Researcher: The target is an FeS cluster biogenesis domain-containing protein from Lacticaseibacillus pantheris, and the binder is an 81-residue minibinder.

Target sequence: MINMEIRFDDATSKFIQDRLGDNKLLLTFEDGVGPYSQHAMMHMQTQFTVNIVKPDADTSDYDLTINSNLGPVLVKGYSSDYLDPHLSLHNNASDGSWSLHGDVGVLDDDVHFIDFITNERK

Starting binder: MLTEDELWERYHRYAQRLVDAWKRLGPNSRAARKIFLRALEELREAYLDYLEHGDFDFDAEAERILRRARGEIEEVVRAAA

Predicted starting complex, target first:
Amino acid sequence: MINMEIRFDDATSKFIQDRLGDNKLLLTFEDGVGPYSQHAMMHMQTQFTVNIVKPDADTSDYDLTINSNLGPVLVKGYSSDYLDPHLSLHNNASDGSWSLHGDVGVLDDDVHFIDFITNERK
Amino acid sequence: MLTEDELWERYHRYAQRLVDAWKRLGPNSRAARKIFLRALEELREAYLDYLEHGDFDFDAEAERILRRARGEIEEVVRAAA
């Protein structure tokens, strides 16, 4: 059942759109699974990151696709247990940090953006 | 004692093995998914605990977590079939 969407606010939309092109947009649960999880994220309060990867990148772990104002977003399906049907990503104007919000409130107040276009898995 | 890089490499491999086992055994079972997610959390806790203290055999602990989770997943999938 795919009944989930994410809305990127104006600031985060502009930032992502400037870099997205025809690449794939990911919402990554930082659990160490797959080629885009990084050990640095395991040490931080961050549980999710937003990433872009090449169109031909291996996204087999991202078996859930959700709608957004920027197009499809690929998600690790099992991580939906930590998400809500209505998500939003917000830029904090005071410090430029990003936060992920759901129906119940803030889900992650330190979301990082990671560009894998130049650091694709080998 | 494992270095941080060695620990991360082992954690990454165990996490991959855990998700692969769950996908093979019970990807359509909500109960199996919960067991998988709990085991993944325990594996992360073991990783962080080892990083801070380094006073146990990480491979032995990770293998115990994976073995228990696999057995629990197999049981709930079999019981639901």

How does it sit?

Modeller: The structures and binding outcomes here are computed predictions, not measurements. The binder's first helix lays W8, Y11, H12 and Q16 along a target loop running from about D31 to M42, and its second helix meets target M42 and H43 through R44, Y47 and L51. Binder V19, W22, R33, F36 and L37 gather around Y78 on a target helix. Binder R33 forms a salt bridge with target D81, and binder K23 with target D61.

Researcher: Call the best design so far the template. Is the mutant with the swaps Y14F, Q16E and E45R a stronger binder?

Modeller: No, it is predicted to bind about as well, so the template stays. Position 14 makes no steady contact either way. E16 keeps glutamine's hydrogen bond to the target's G34 backbone but brings a negative charge near target D61. R45 gains packing on target M44, while binder V19 loses target Y78. Gains and losses may cancel.

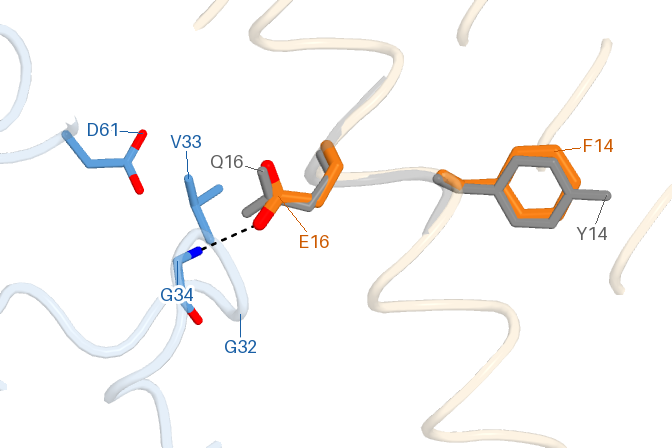
Q16E and Y14F near target G32, V33, G34 and D61, with old side chains gray, new ones orange and target residues blue. Throughout, dashed lines are the polar contacts of just the one model drawn; some don't hold up in repeat predictions, and the text doesn't count them.

Researcher: Do H12R, Q16N, V19Y and R44K together improve binding?

Modeller: Yes, predicted binding goes up, and this becomes the template. R12 extends histidine's hydrogen bonding from the target's G32 backbone to G34 and S37. The shorter N16 bonds to the backbone of both glycines and packs on target V33. Y19 keeps valine's contacts and reaches target D61 with a hydrogen bond. K44 trades arginine's hold on target M42 for packing on M41 and M44. Glycine leaves backbone accessible, which may suit the new polar groups, but no swap can be credited alone.

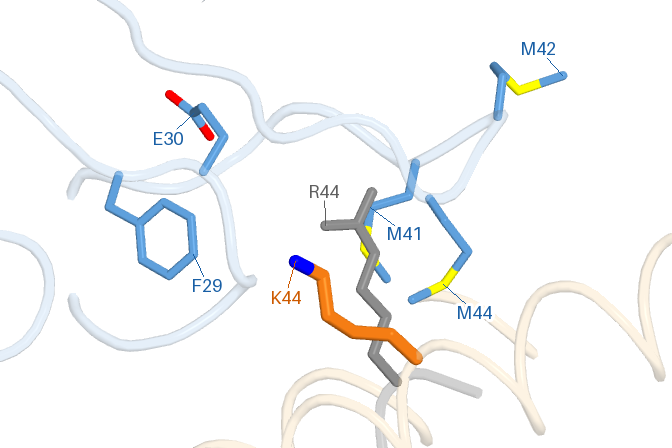
R44K with target F29, E30, M41, M42 and M44.

Researcher: Suppose R33P, F36L and L37A are present. Is it a poorer binder?

Modeller: Yes, a far poorer one in the prediction. Proline gives up R33's salt bridge with target D81 and its hydrogen bonds to G77, Y78 and S80, and may distort the helix. L36 still packs on target Y78, but A37 loses leucine's contact with D81 and only grazes Y82. The grip on the target helix seems to loosen.

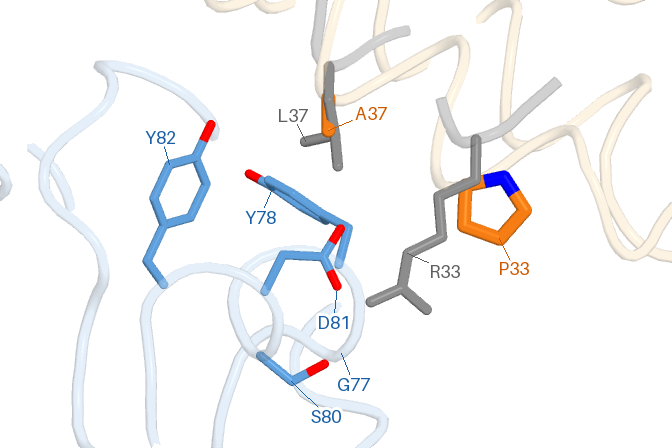
R33P and L37A with target G77, Y78, S80, D81 and Y82.

Researcher: Where does L37K alone stand against the template?

Modeller: Level with it in predicted binding, so it isn't kept. Lysine's long chain packs on target D81 as leucine does, adding Y82 contact and a salt bridge with D81. Binder R33 loses its bond to target S80, perhaps offsetting that.

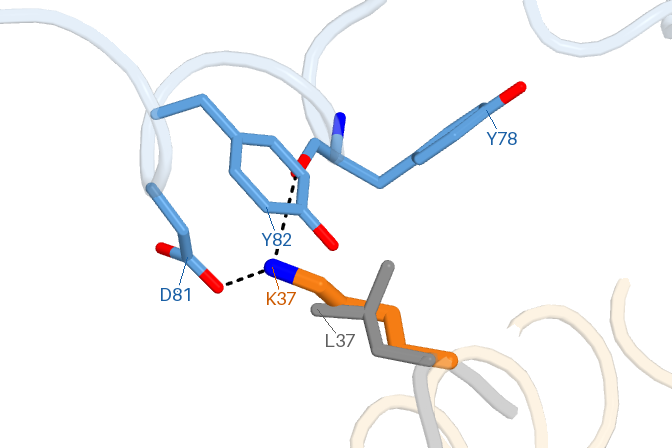
L37K with target Y78, D81 and Y82.

Researcher: Is the E45Q mutant a stronger binder?

Modeller: No, it is expected to bind about as well, and the template stands. Binder E45 packs on target M44, whereas the neutral glutamine finds no steady partner. Binder L48 also loses target M42, with little apparent cost.

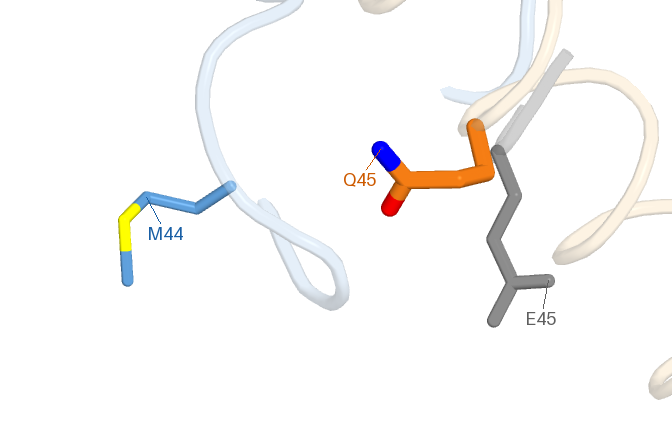
E45Q beside target M44.

Researcher: Does A15Y make it bind better?

Modeller: No, predicted binding is far worse, with no reliable placement on the target. Alanine just brushes target D31 and V33, so a tyrosine ring probably has no room against that loop.

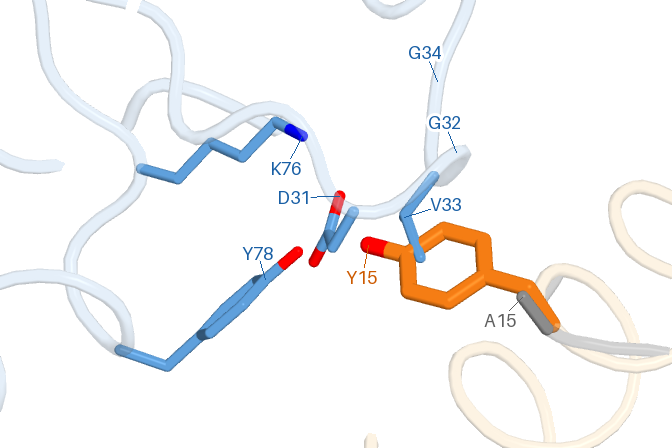
A15Y laid onto the template's pose, with target D31, G32, V33, G34, K76 and Y78.

Researcher: Suppose it is A15S instead. Is that a poorer binder?

Modeller: No, it is modelled as about as good, and alanine stays. Serine hydrogen-bonds to the target's D31 backbone and packs on G32, though binder W8 and Y47 lose some loop packing. That fits a site limited by size.

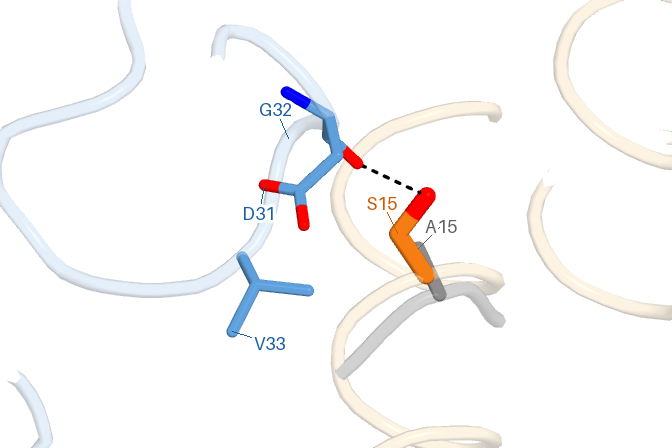
A15S with target D31, G32 and V33.

Researcher: Where do E4D, Y11H and R24E put the design?

Modeller: Ahead in predicted binding, and all three enter the template. H11 keeps tyrosine's hydrogen bond to the target's D31 backbone and its packing on M41, but stops packing on D31. Positions 4 and 24 have no steady contact before or after. Binder R12 and R33 even lose bonds to target G32 and S80 respectively, so the contacts don't explain the gain.

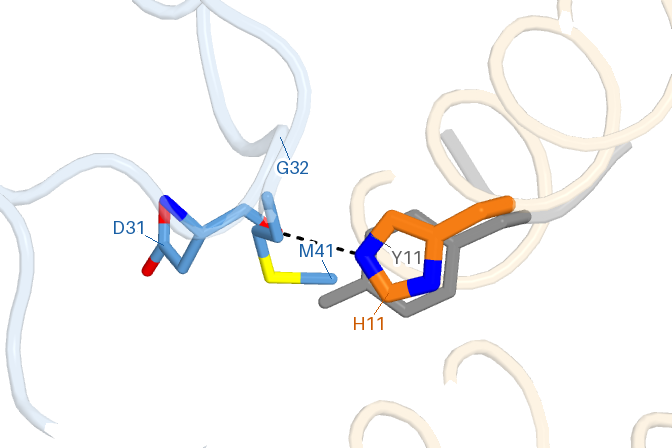
Y11H with target D31, G32 and M41.

Researcher: Is the mutant with H11N, E45F, Y47F and L48I stronger?

Modeller: No, it is predicted to be far weaker. N11 loses histidine's hold on target D31 and M41. F45 and I48 keep their predecessors' contacts, while the ring at 47 shifts from target M41 to M42. The loss at 11 is a plausible cause, though it isn't isolated.

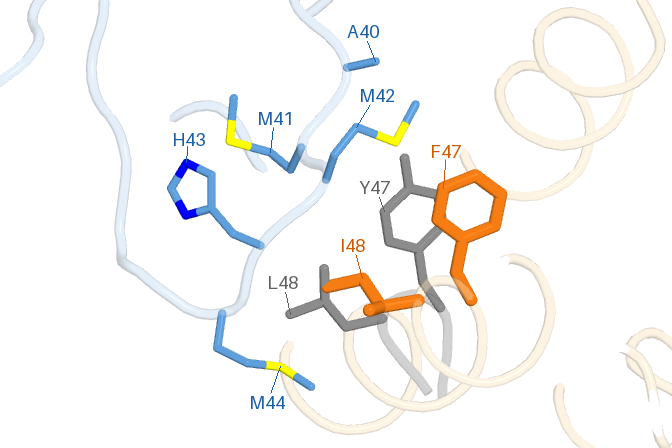
L48I and Y47F with target A40, M41, M42, H43 and M44.

Researcher: Do N16M, F36L and L37F help binding?

Modeller: No, computed binding drops sharply, and no dependable pose emerges. Methionine cannot replace N16's hydrogen bonds to the target's G32 and G34 backbone. The other swaps move an aromatic ring from 36 to 37, which may spoil the fit around target Y78.

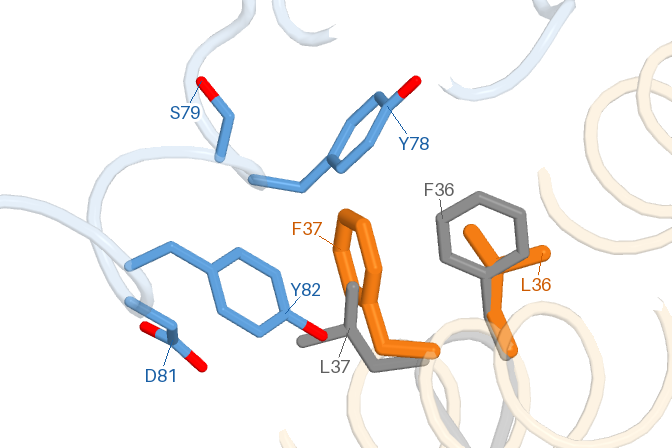
L37F and F36L laid onto the template's pose, with target Y78, S79, D81 and Y82.

Researcher: Suppose E45Q goes into the present template. Does it become a poorer binder?

Modeller: No, a better one by prediction, and the swap is carried forward. Binder Q45 trades glutamate's packing on target M44 for a hydrogen bond with the target's own Q45, a natural pairing of amides. Binder D4 gains target M41, and W8 and H11 gain M42, while some other loop contacts go. The same swap made little difference before E4D, Y11H and R24E, so its value seems to depend on the background.

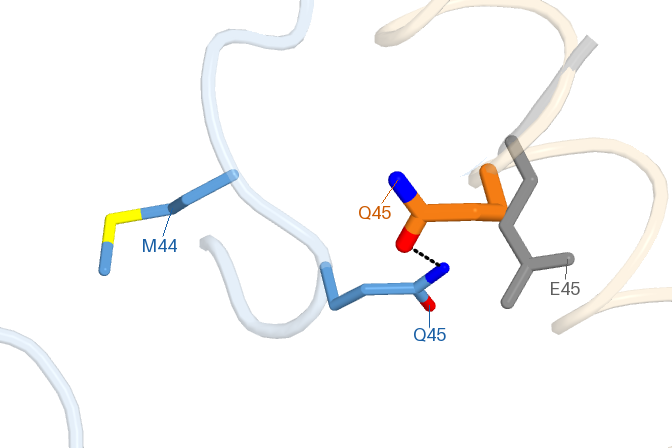
E45Q with target M44 and Q45.

Researcher: Where does a mutant with R12P, L37V, L40R and E41A stand?

Modeller: Far behind in the prediction, without a convincing pose. Proline removes R12's packing on target G32 and Q38 and may kink the helix. Valine shortens the side chain facing target Y78 and D81, arginine puts a long, charged group where L40 packs on D31, and alanine drops E41's hydrogen bond to target Y82. Any could contribute.

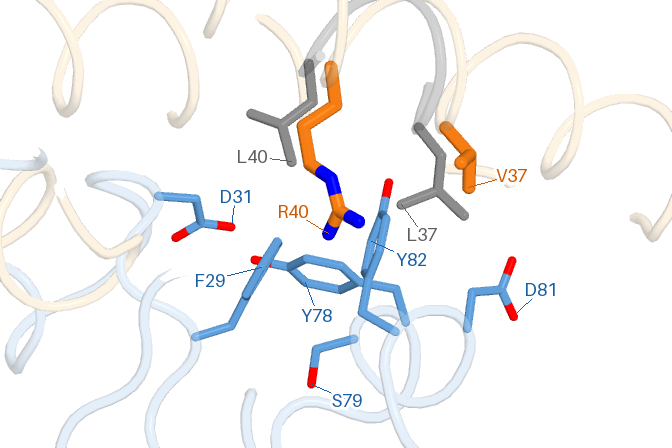
L40R and L37V laid onto the template's pose, with target F29, D31, Y78, S79, D81 and Y82.

Researcher: Do L40F, Q45F and L48Q make a stronger binder?

Modeller: No, a much weaker one is predicted. F40 keeps target D31 and adds F29, and Q48 bonds to the target's H43 backbone but loses leucine's packing on H43 and Q45. F45 forfeits the glutamine pairing, and binder D4, W8 and H11 lose their methionine contacts. The new contacts apparently don't compensate.

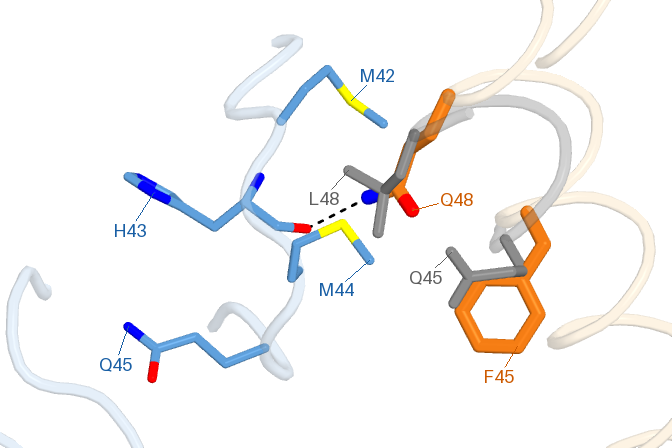
L48Q and Q45F with target M42, H43, M44 and Q45.

Researcher: Does binding improve with A15Y, Y47V and L51V?

Modeller: No, it is predicted to be far worse, with no trustworthy pose. Valines shrink Y47, which packs on target M42, and L51, which skims it. A15Y had a similar result alone, so crowding at the loop could be explanation enough.

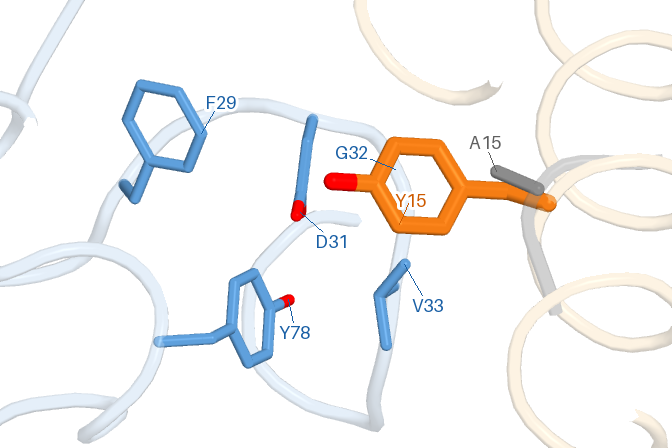
A15Y laid onto the template's pose, with target F29, D31, G32, V33 and Y78.

Researcher: Suppose we have E41K, Y47F and L48E. Is that a poorer binder?

Modeller: Yes, much poorer as modelled. K41 loses glutamate's hydrogen bonds to target Q45 and Y82, and F47 leaves M42. Where leucine packs on target H43, M44 and Q45, E48 makes only glancing contact. A charge probably suits that partly greasy patch badly.

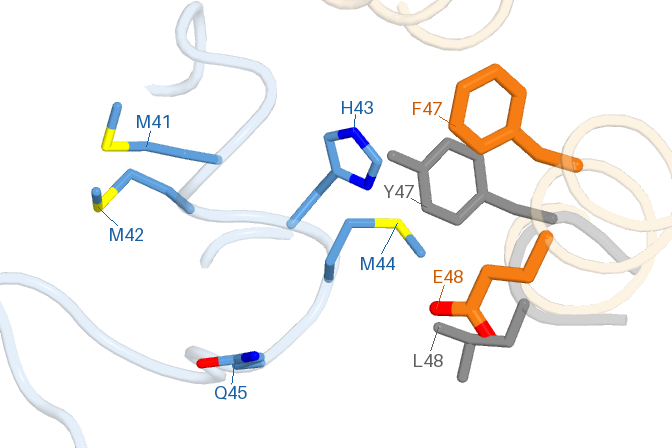
L48E and Y47F with target M41, M42, H43, M44 and Q45.

Researcher: How does the mutant with D4E, F36V and L40I compare?

Modeller: It is far behind in predicted binding and has no reliable pose. E4 lengthens a side chain touching target M41, valine removes the ring against target Y78, and isoleucine reshapes the contact with target D31. Both V36 and I40 branch near the backbone, which helices tend to disfavor.

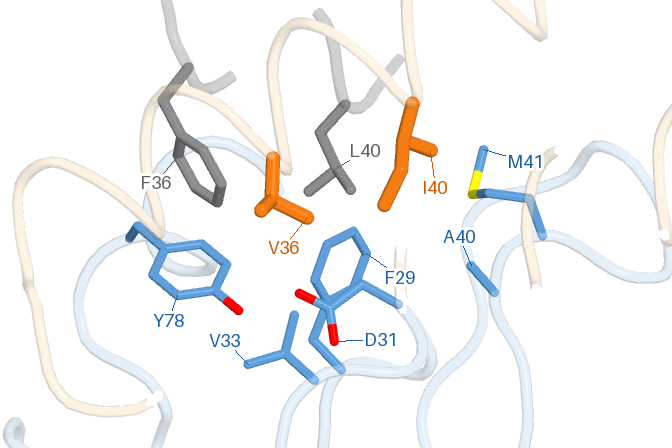
L40I and F36V with target F29, D31, V33, A40, M41 and Y78.

Researcher: Is it stronger with R12P, R33P and L48H?

Modeller: No, it is expected to be far weaker, and can't be placed with confidence. Each helix takes a proline, sacrificing arginines that meet target G32 and Q38 on one side and Y78 and D81 on the other. Histidine also replaces the leucine against target H43, M44 and Q45. Both fold and contacts may suffer.

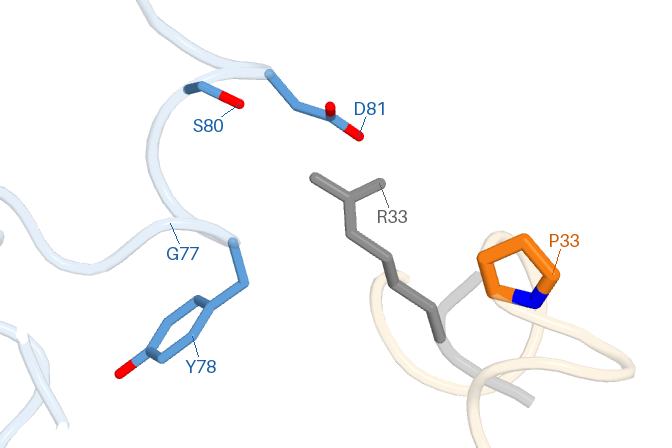
R33P laid onto the template's pose, with target G77, Y78, S80 and D81.

Researcher: Do D4N, L40Y and E41I raise binding?

Modeller: No, predicted binding falls steeply, leaving no credible pose. N4 removes a charge beside target M41, tyrosine may crowd target D31, and isoleucine cannot make E41's side-chain hydrogen bond to target Y82. Their effects can't be separated.

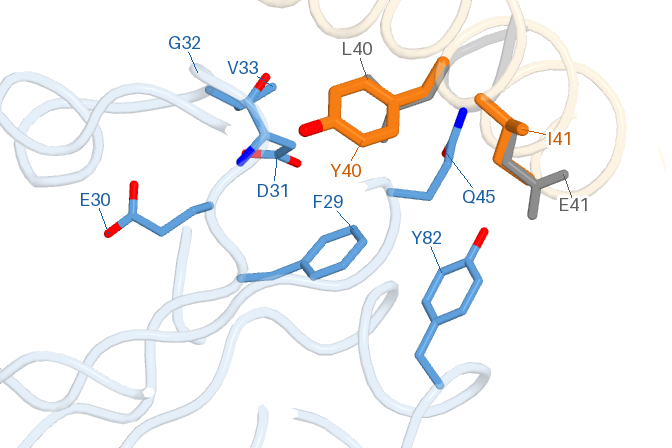
L40Y and E41I laid onto the template's pose, with target F29, E30, D31, G32, V33, Q45 and Y82.

Researcher: Suppose R33H, F36L and L51F are present. Is it poorer?

Modeller: Yes, far poorer by prediction, again with no settled pose. Histidine is shorter than arginine and mostly neutral, so it is unlikely to keep the salt bridge to target D81. L36 removes the ring against target Y78, and F51 adds bulk near target M42.

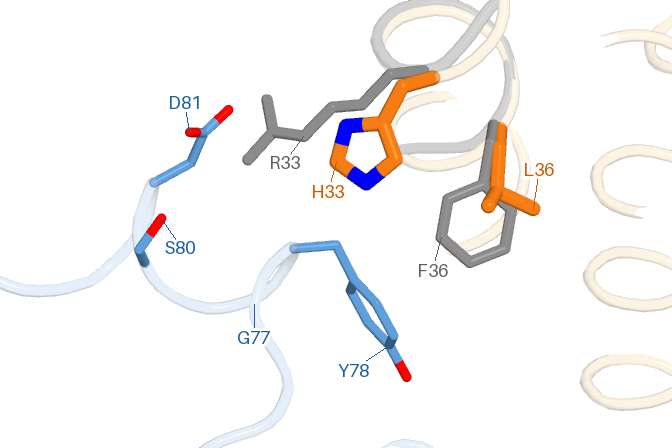
R33H and F36L laid onto the template's pose, with target G77, Y78, S80 and D81.

Researcher: Which design comes out best overall?

Modeller: The one carrying E4D, Y11H, H12R, Q16N, V19Y, R24E, R44K and E45Q. It is predicted to bind far better than the start, with a confidently modelled interface.

Final binder: MLTDDELWERHRRYANRLYDAWKELGPNSRAARKIFLRALEELKQAYLDYLEHGDFDFDAEAERILRRARGEIEEVVRAAA

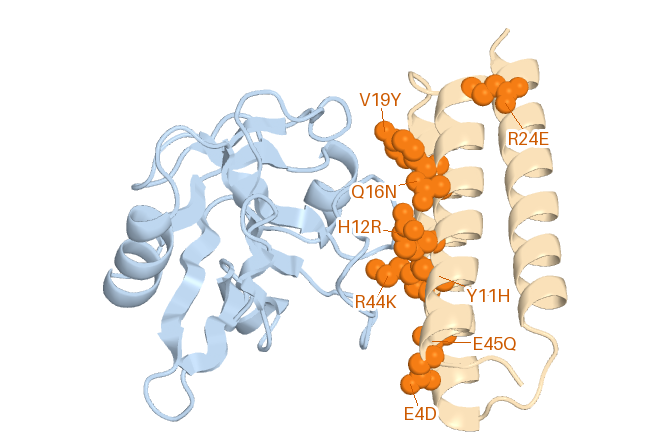
The final complex, with the target pale blue, the binder pale orange and side chains that differ from the start as orange spheres.

Researcher: What does this target want from a binder?

Modeller: Along the target's D31 to G34 loop, the predictions favor side chains that hydrogen-bond to backbone, as binder H11 and N16 do, with R12 and L40 packing alongside and a small alanine or serine at 15. Around target Y78, they favor aromatic Y19, W22 and F36, with Y19 also bonding to target D61. Target D81 pairs with a long, positive R33, while binder position 37 accepts leucine or lysine. The target's M41 to Q45 stretch suits packing from binder W8, K44, Y47 and L48, with binder Q45 bonding to target Q45 and E41 to target Y82.

The predictions argue most directly against tyrosine at 15. Prolines in the helices, smaller residues at 36, replacements for L40 or E41, and polar residues at 48 also appear only in mutants predicted to bind far worse, but always alongside other swaps, so those warnings are less certain.